The target is the bacterial addiction module toxin RelE.

Target sequence: MFQVVFYETASGNPVVLDFIRSFEAEDRRVIGADLSAVQIGFPIGPPLCDHLQGPLWEVRSSLPSRREVRLIFFQQDHRLVVVHGFVKKVQKTPRKDLDLADRRRREFL

Starting binder sequence: FDKNEKYDRFLGFARDLFDDERDVKEFLKDALKKILHIHLGDRADRKDVDEAVDRFVSGVANKAIDAGDPNAVEKSIKIVIDGLAKVLNKAAAQ

Every structure and effect described here is a computational prediction, with nothing measured in the lab.

The first step makes the mutation F27Y in helix 2 of the starting binder, where the phenylalanine rests against target R29 and G32. The change is predicted to be damaging. Tyrosine keeps both contacts, reaches target A33 and S36, and hydrogen bonds to S36, so the contacts alone do not explain the loss. The starting design remains the parent, the best design so far and the one each new variant is built from and compared with.

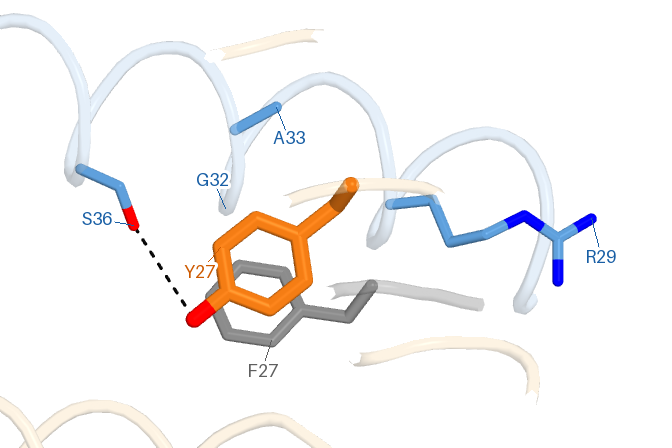
Binder F27Y, with the old side chain in gray, the new one in orange, and target R29, G32, A33 and S36 in blue. The close-ups each come from a single predicted structure, whose polar contacts are dashed; only those that persist from model to model count as bonds in the text.

Next come F13I and L88W together. Binder F13, in helix 1, sits among target V4, F6, L35 and S36, while L88, in helix 4, only grazes target I40. The pair is predicted to be tolerated, but brings no gain and is not kept. Isoleucine loses target F6, which binder D16 now touches, and the tryptophan finds no lasting partner. A smaller hydrophobic residue may be enough for this largely nonpolar patch.

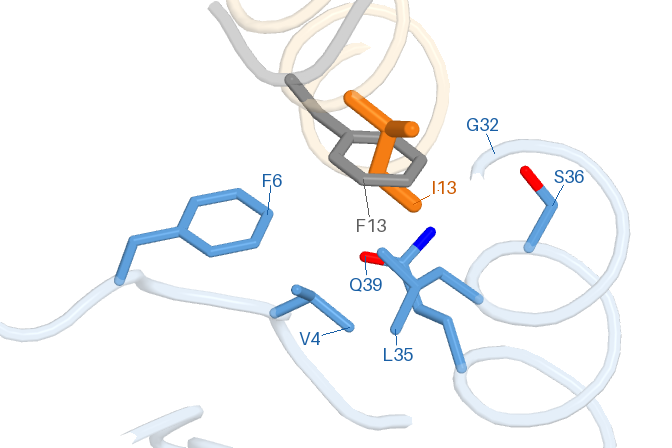
Binder F13I with target V4, F6, L35 and S36.

F18W enlarges a binder loop residue that lies against target R28 and R29. This is expected to reduce affinity. Tryptophan adds target G32 and a hydrogen bond to the R28 backbone, but the binder shifts, and its D23 and E26 lose hold of target R29. Accommodating the larger ring may cost more than the new contacts return.

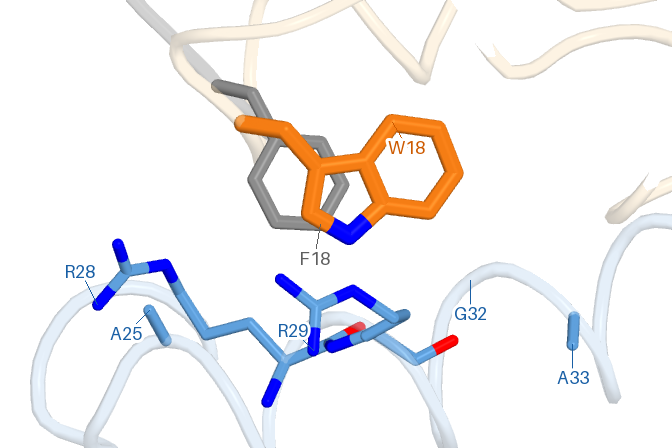
Binder F18W with target R28, R29 and G32.

The next step pairs F27L with I35V in helix 2. Binder F27 touches target R29 and G32, and I35 touches target S36, A37 and I40. Predicted affinity is about unchanged, so the parent stays. The binder settles differently: L27 has no stable contact, while V35 meets target A37, I40, G41 and I44. New contacts near the start of helix 1 may offset those lost at its other end.

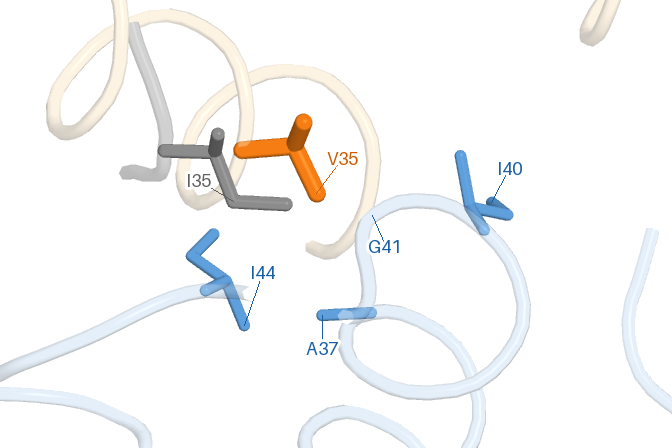
Binder I35V with target A37, I40, G41 and I44, the old binder overlaid on the new pose.

D16S removes a charge from helix 1, where the aspartate touches target L17 and shares a backbone hydrogen bond with target R21. The mutation is predicted to be tolerated and is not carried forward. Serine preserves both interactions, and binder D19 gains a salt bridge to R21, suggesting that position 16 does not need to be acidic.

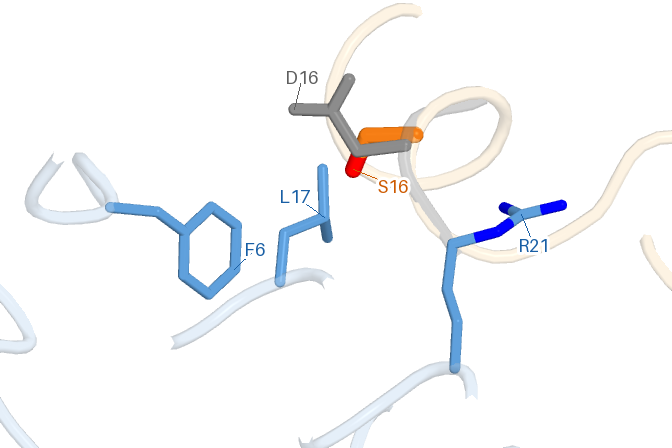
Binder D16S with target F6, L17 and R21.

In helix 4, L84A trims a leucine that just brushes target I40. Little change in affinity is expected, and the parent stands. Alanine makes no consistent contact with the target, but such a marginal interaction probably contributes little to begin with.

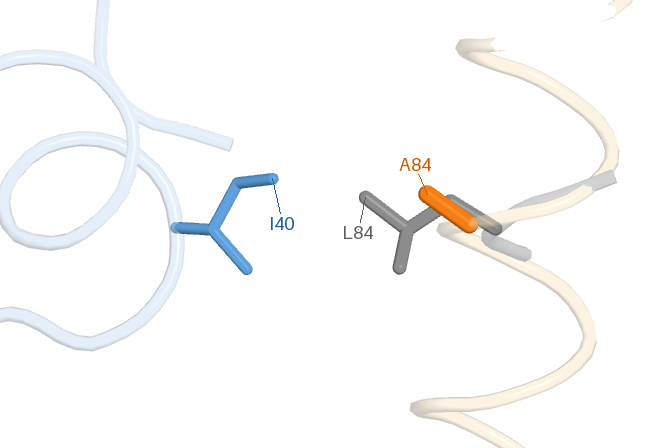
Binder L84A with target I40.

F10A removes a helix 1 ring that leans on target M1. The prediction is that this is tolerated, with no reason to replace the parent. Alanine still touches M1 and also meets target I40, while binder R9 gains a backbone hydrogen bond with target Q39. Small adjustments seem to make up for the missing ring.

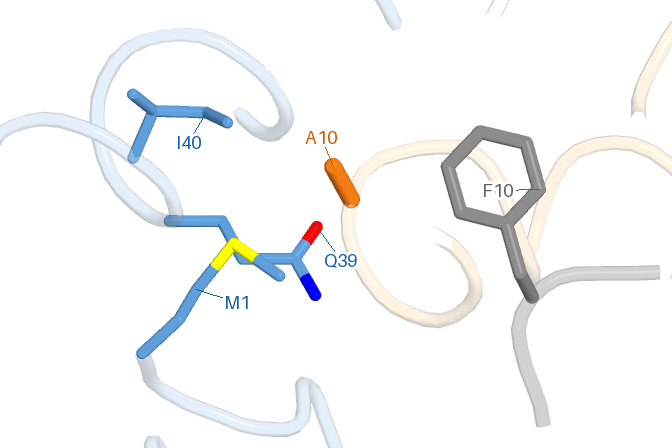
Binder F10A with target M1, Q39 and I40, the old binder overlaid on the new pose.

L84W puts a bulky ring in place of the binder leucine that skims target I40. It is predicted to be tolerated, and the parent is again unchanged. Tryptophan makes fuller contact with I40, yet since neither shrinking nor enlarging this residue matters much, the position looks peripheral.

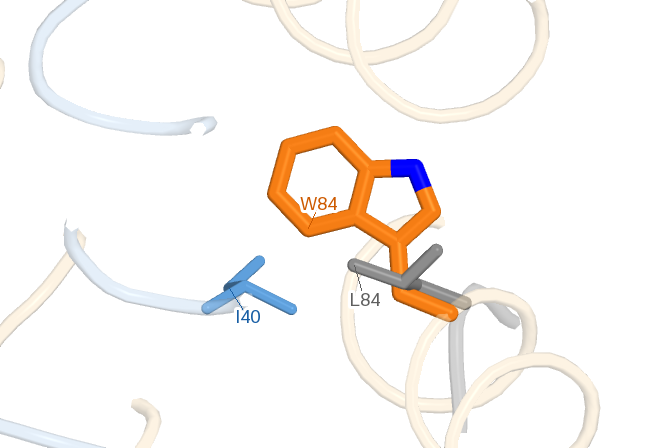
Binder L84W with target I40.

L17M and F18Y alter neighbors where helix 1 runs into a loop. Binder L17 touches target I20 and has a backbone hydrogen bond with target R28, while F18 lies along target R28 and R29. Together the mutations are predicted to be severely damaging. The variant cannot be placed reliably on the target, so there are no new contacts to interpret. This corner may need a precise fit, though neither mutation can be blamed alone.

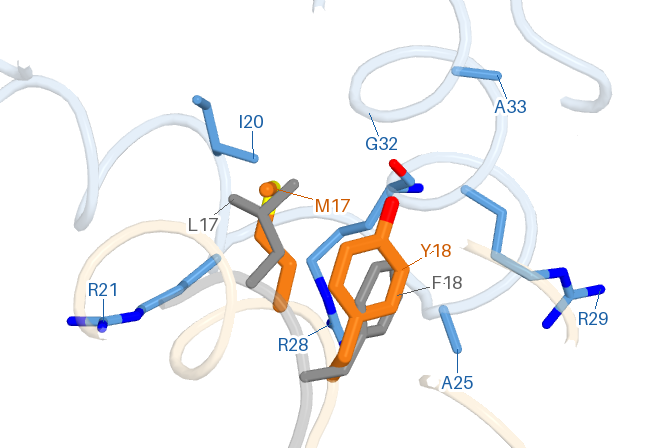
Binder L17M and F18Y, overlaid on the parent's pose, with target I20, R21, R28 and R29.

F27Y now appears alongside D30L. In the parent, F27 contacts target R29 and G32, and D30, a helical turn away, forms a salt bridge with R29. The combination is expected to enhance affinity and becomes the new parent. Y27 touches target R29, G32 and A33 and hydrogen bonds to S36, while L30 lies against target R29 and V30. Binder K34 also gains packing against target D34 and A37.

Since F27Y alone is predicted to be damaging, D30L makes the difference in the tyrosine background, although its effect without tyrosine is unknown. Leucine plausibly covers the nonpolar surface of target V30 and the R29 stem, leaving binder D23 to pair with the arginine's charge.

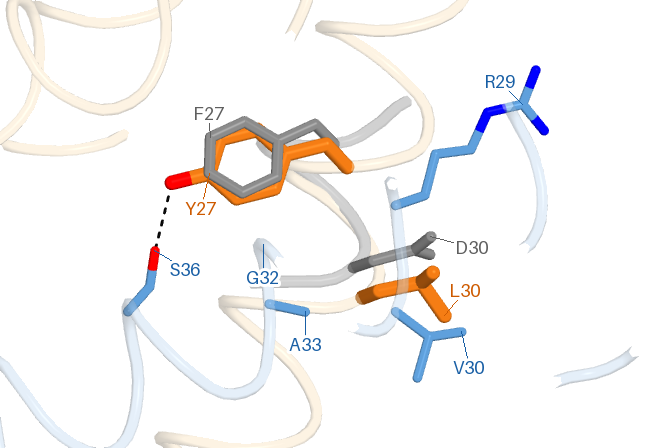
Binder F27Y and D30L with target R29, V30, G32, A33 and S36.

On this parent, A31V enlarges a helix 2 alanine that faces target A33. Affinity is expected to fall. Valine adds target S36, but binder Y27 loses target R29, and binder K6 and R9 lose target M1. A branched side chain may crowd a spot where the two helices approach closely.

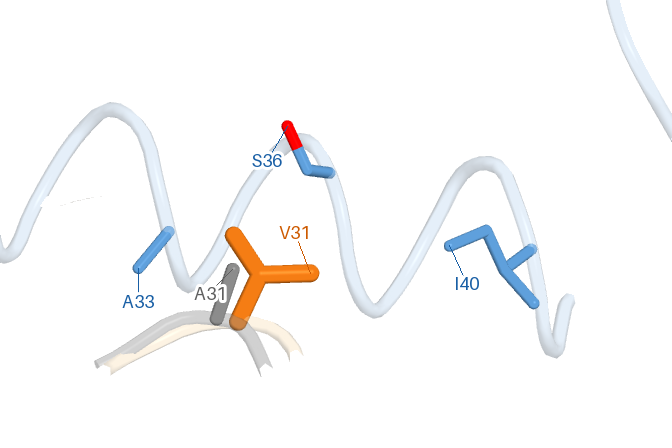
Binder A31V with target A33, S36 and I40.

The following step combines F13L and K34R. Binder F13 touches target V4, F6, G32, L35 and S36, and K34, in helix 2, touches target A37 and forms a salt bridge with target D34. This pair is predicted to be damaging. Leucine gives up V4 and G32, while arginine keeps the salt bridge but trades A37 for target A33. Either change in packing could be responsible, and this step cannot separate them.

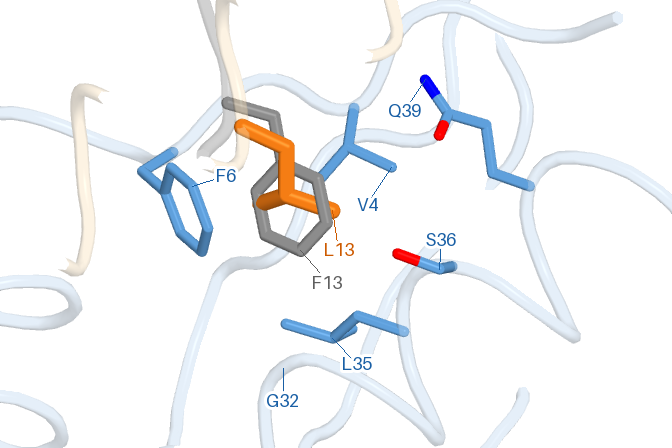
Binder F13L with target V4, F6, G32, L35 and S36.

D23Q neutralizes the helix 2 aspartate that forms a salt bridge with target R29. The swap is predicted to be tolerated, and the parent keeps D23. Glutamine hydrogen bonds to the same arginine, so a neutral polar partner appears sufficient.

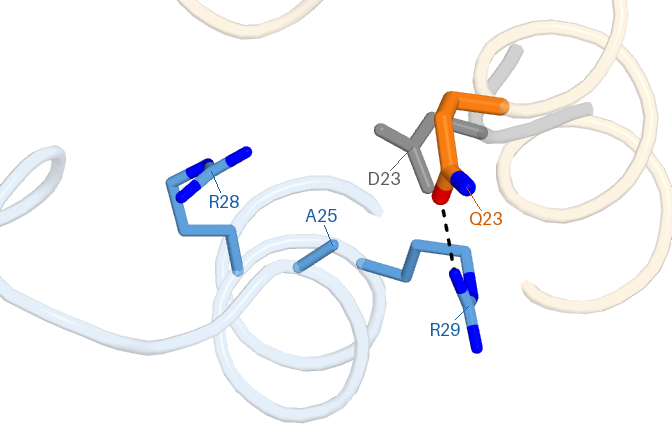
Binder D23Q with target A25, R28 and R29.

K6I replaces a helix 1 lysine that rests on target M1. It is predicted to be strongly advantageous, and this variant takes over as parent. Isoleucine touches the same methionine, binder E5 joins it there, and binder R9 and F13 reach target Q39. A few contacts disappear, including R9's hydrogen bond to the M1 backbone. The likely benefit is a better chemical match, with a hydrophobic side chain in place of a flexible, charged one beside a nonpolar partner.

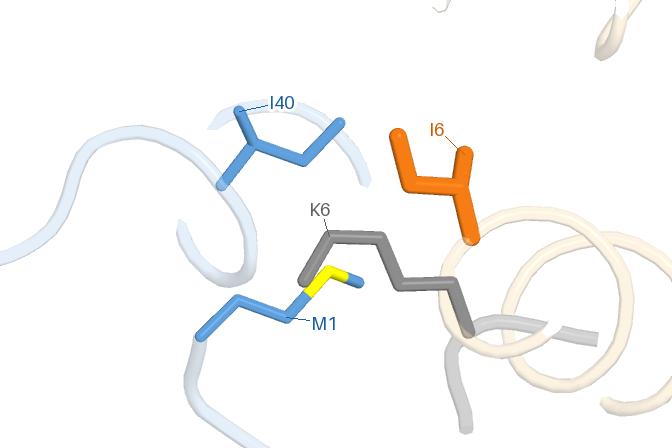
Binder K6I with target M1 and I40.

F13L is then made alone, in a parent whose F13 contacts target V4, F6, L35, S36 and Q39. It is predicted to be tolerated, though not adopted. Leucine retains F6, L35 and S36, which is apparently enough. That casts suspicion on K34R in the earlier pair, but the parent has since changed, so the comparison is indirect.

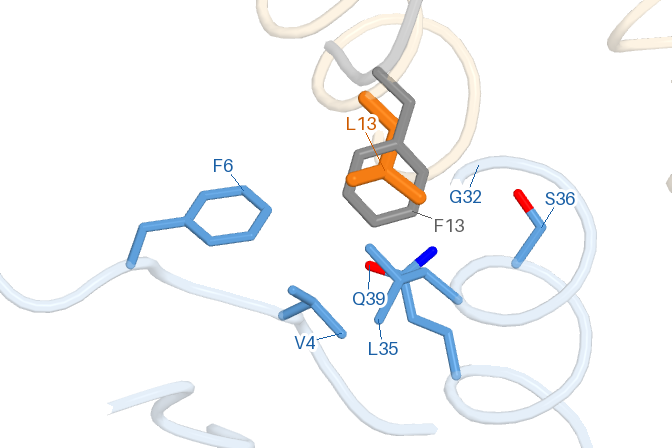
Binder F13L with target V4, F6, L35, S36 and Q39.

I35L and I38A change two isoleucines in helix 2. Binder I35 sits against target A37 and I40, and I38 against target I44. The pair is expected to reduce affinity sharply. Leucine holds only I40, alanine has no lasting contact, and binder H39 also comes away from I40. Lost hydrophobic coverage is the likely cause, though each mutation's share is unknown.

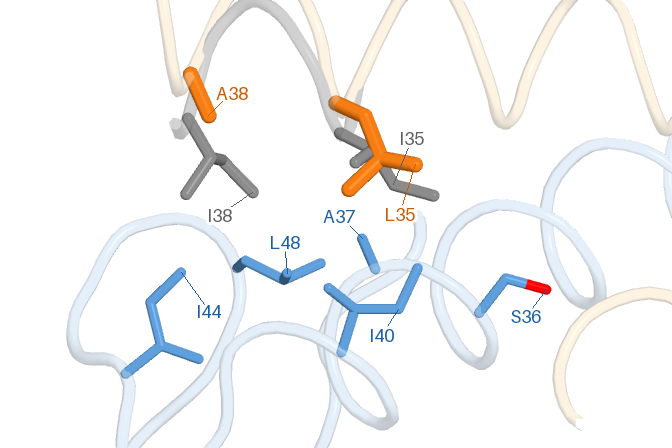
Binder I35L and I38A with target A37, I40, I44 and L48.

H39I and A64Y are made together. Binder H39, in helix 2, touches target I40, whereas A64, in helix 3, has no regular contact with the target. The result is predicted to be advantageous, and both mutations are kept. I39 only grazes I40, and Y64 finds no stable target partner, so the contacts do not account for the gain. An effect on the binder's own fold is possible, but neither mutation can be credited alone.

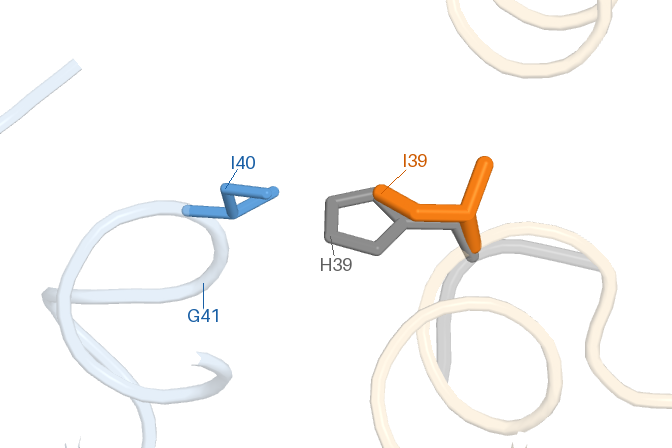
Binder H39I with target I40 and G41.

That variant is the best design overall. It carries K6I, F27Y, D30L, H39I and A64Y, has a confidently modelled interface, and is expected to have much higher affinity than the starting binder.

Final binder sequence: FDKNEIYDRFLGFARDLFDDERDVKEYLKLALKKILHIILGDRADRKDVDEAVDRFVSGVANKYIDAGDPNAVEKSIKIVIDGLAKVLNKAAAQ

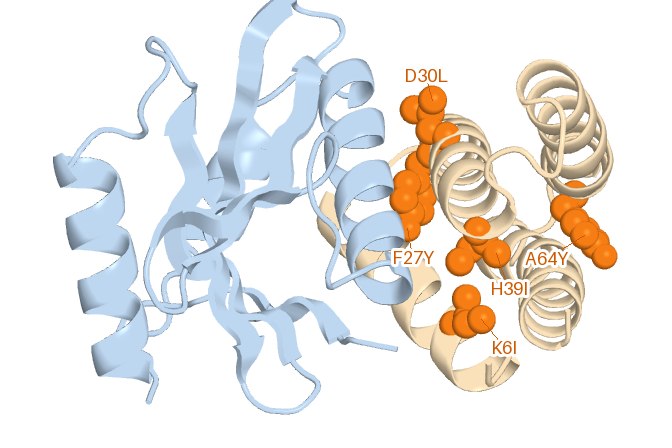
The final complex, with the target in pale blue, the binder in pale orange, and side chains that differ from the start as orange spheres.

Against RelE, the predictions favor a largely hydrophobic face built from binder helices 1 and 2 and the loop between them. On helix 1, that means isoleucine over lysine at position 6, beside target M1, and a sizable nonpolar residue at 13, not necessarily aromatic, against target L35 and S36. Binder L17 and F18 are best left in place beside target R28 and R29.

On helix 2, they favor leucine at 30 against target R29 and V30, paired with tyrosine at 27 reaching target S36. Position 31 does best small, and isoleucines at 35 and 38 cover target A37, I40 and I44. The target's charges have polar partners: aspartate or glutamine at binder position 23 for R29, and lysine at binder position 34 for D34. Binder I39 and Y64 are favored as a pair for unclear reasons, while positions 10, 16 and 84 accept the replacements tried.

The predictions argue against tryptophan at 18, valine at 31, and tyrosine at 27 without leucine at 30. They disfavor L17M with F18Y and I35L with I38A most strongly, and suggest caution over K34R. Extra contacts alone are a poor guide here, since several mutated residues touch more of the target while predicted affinity falls.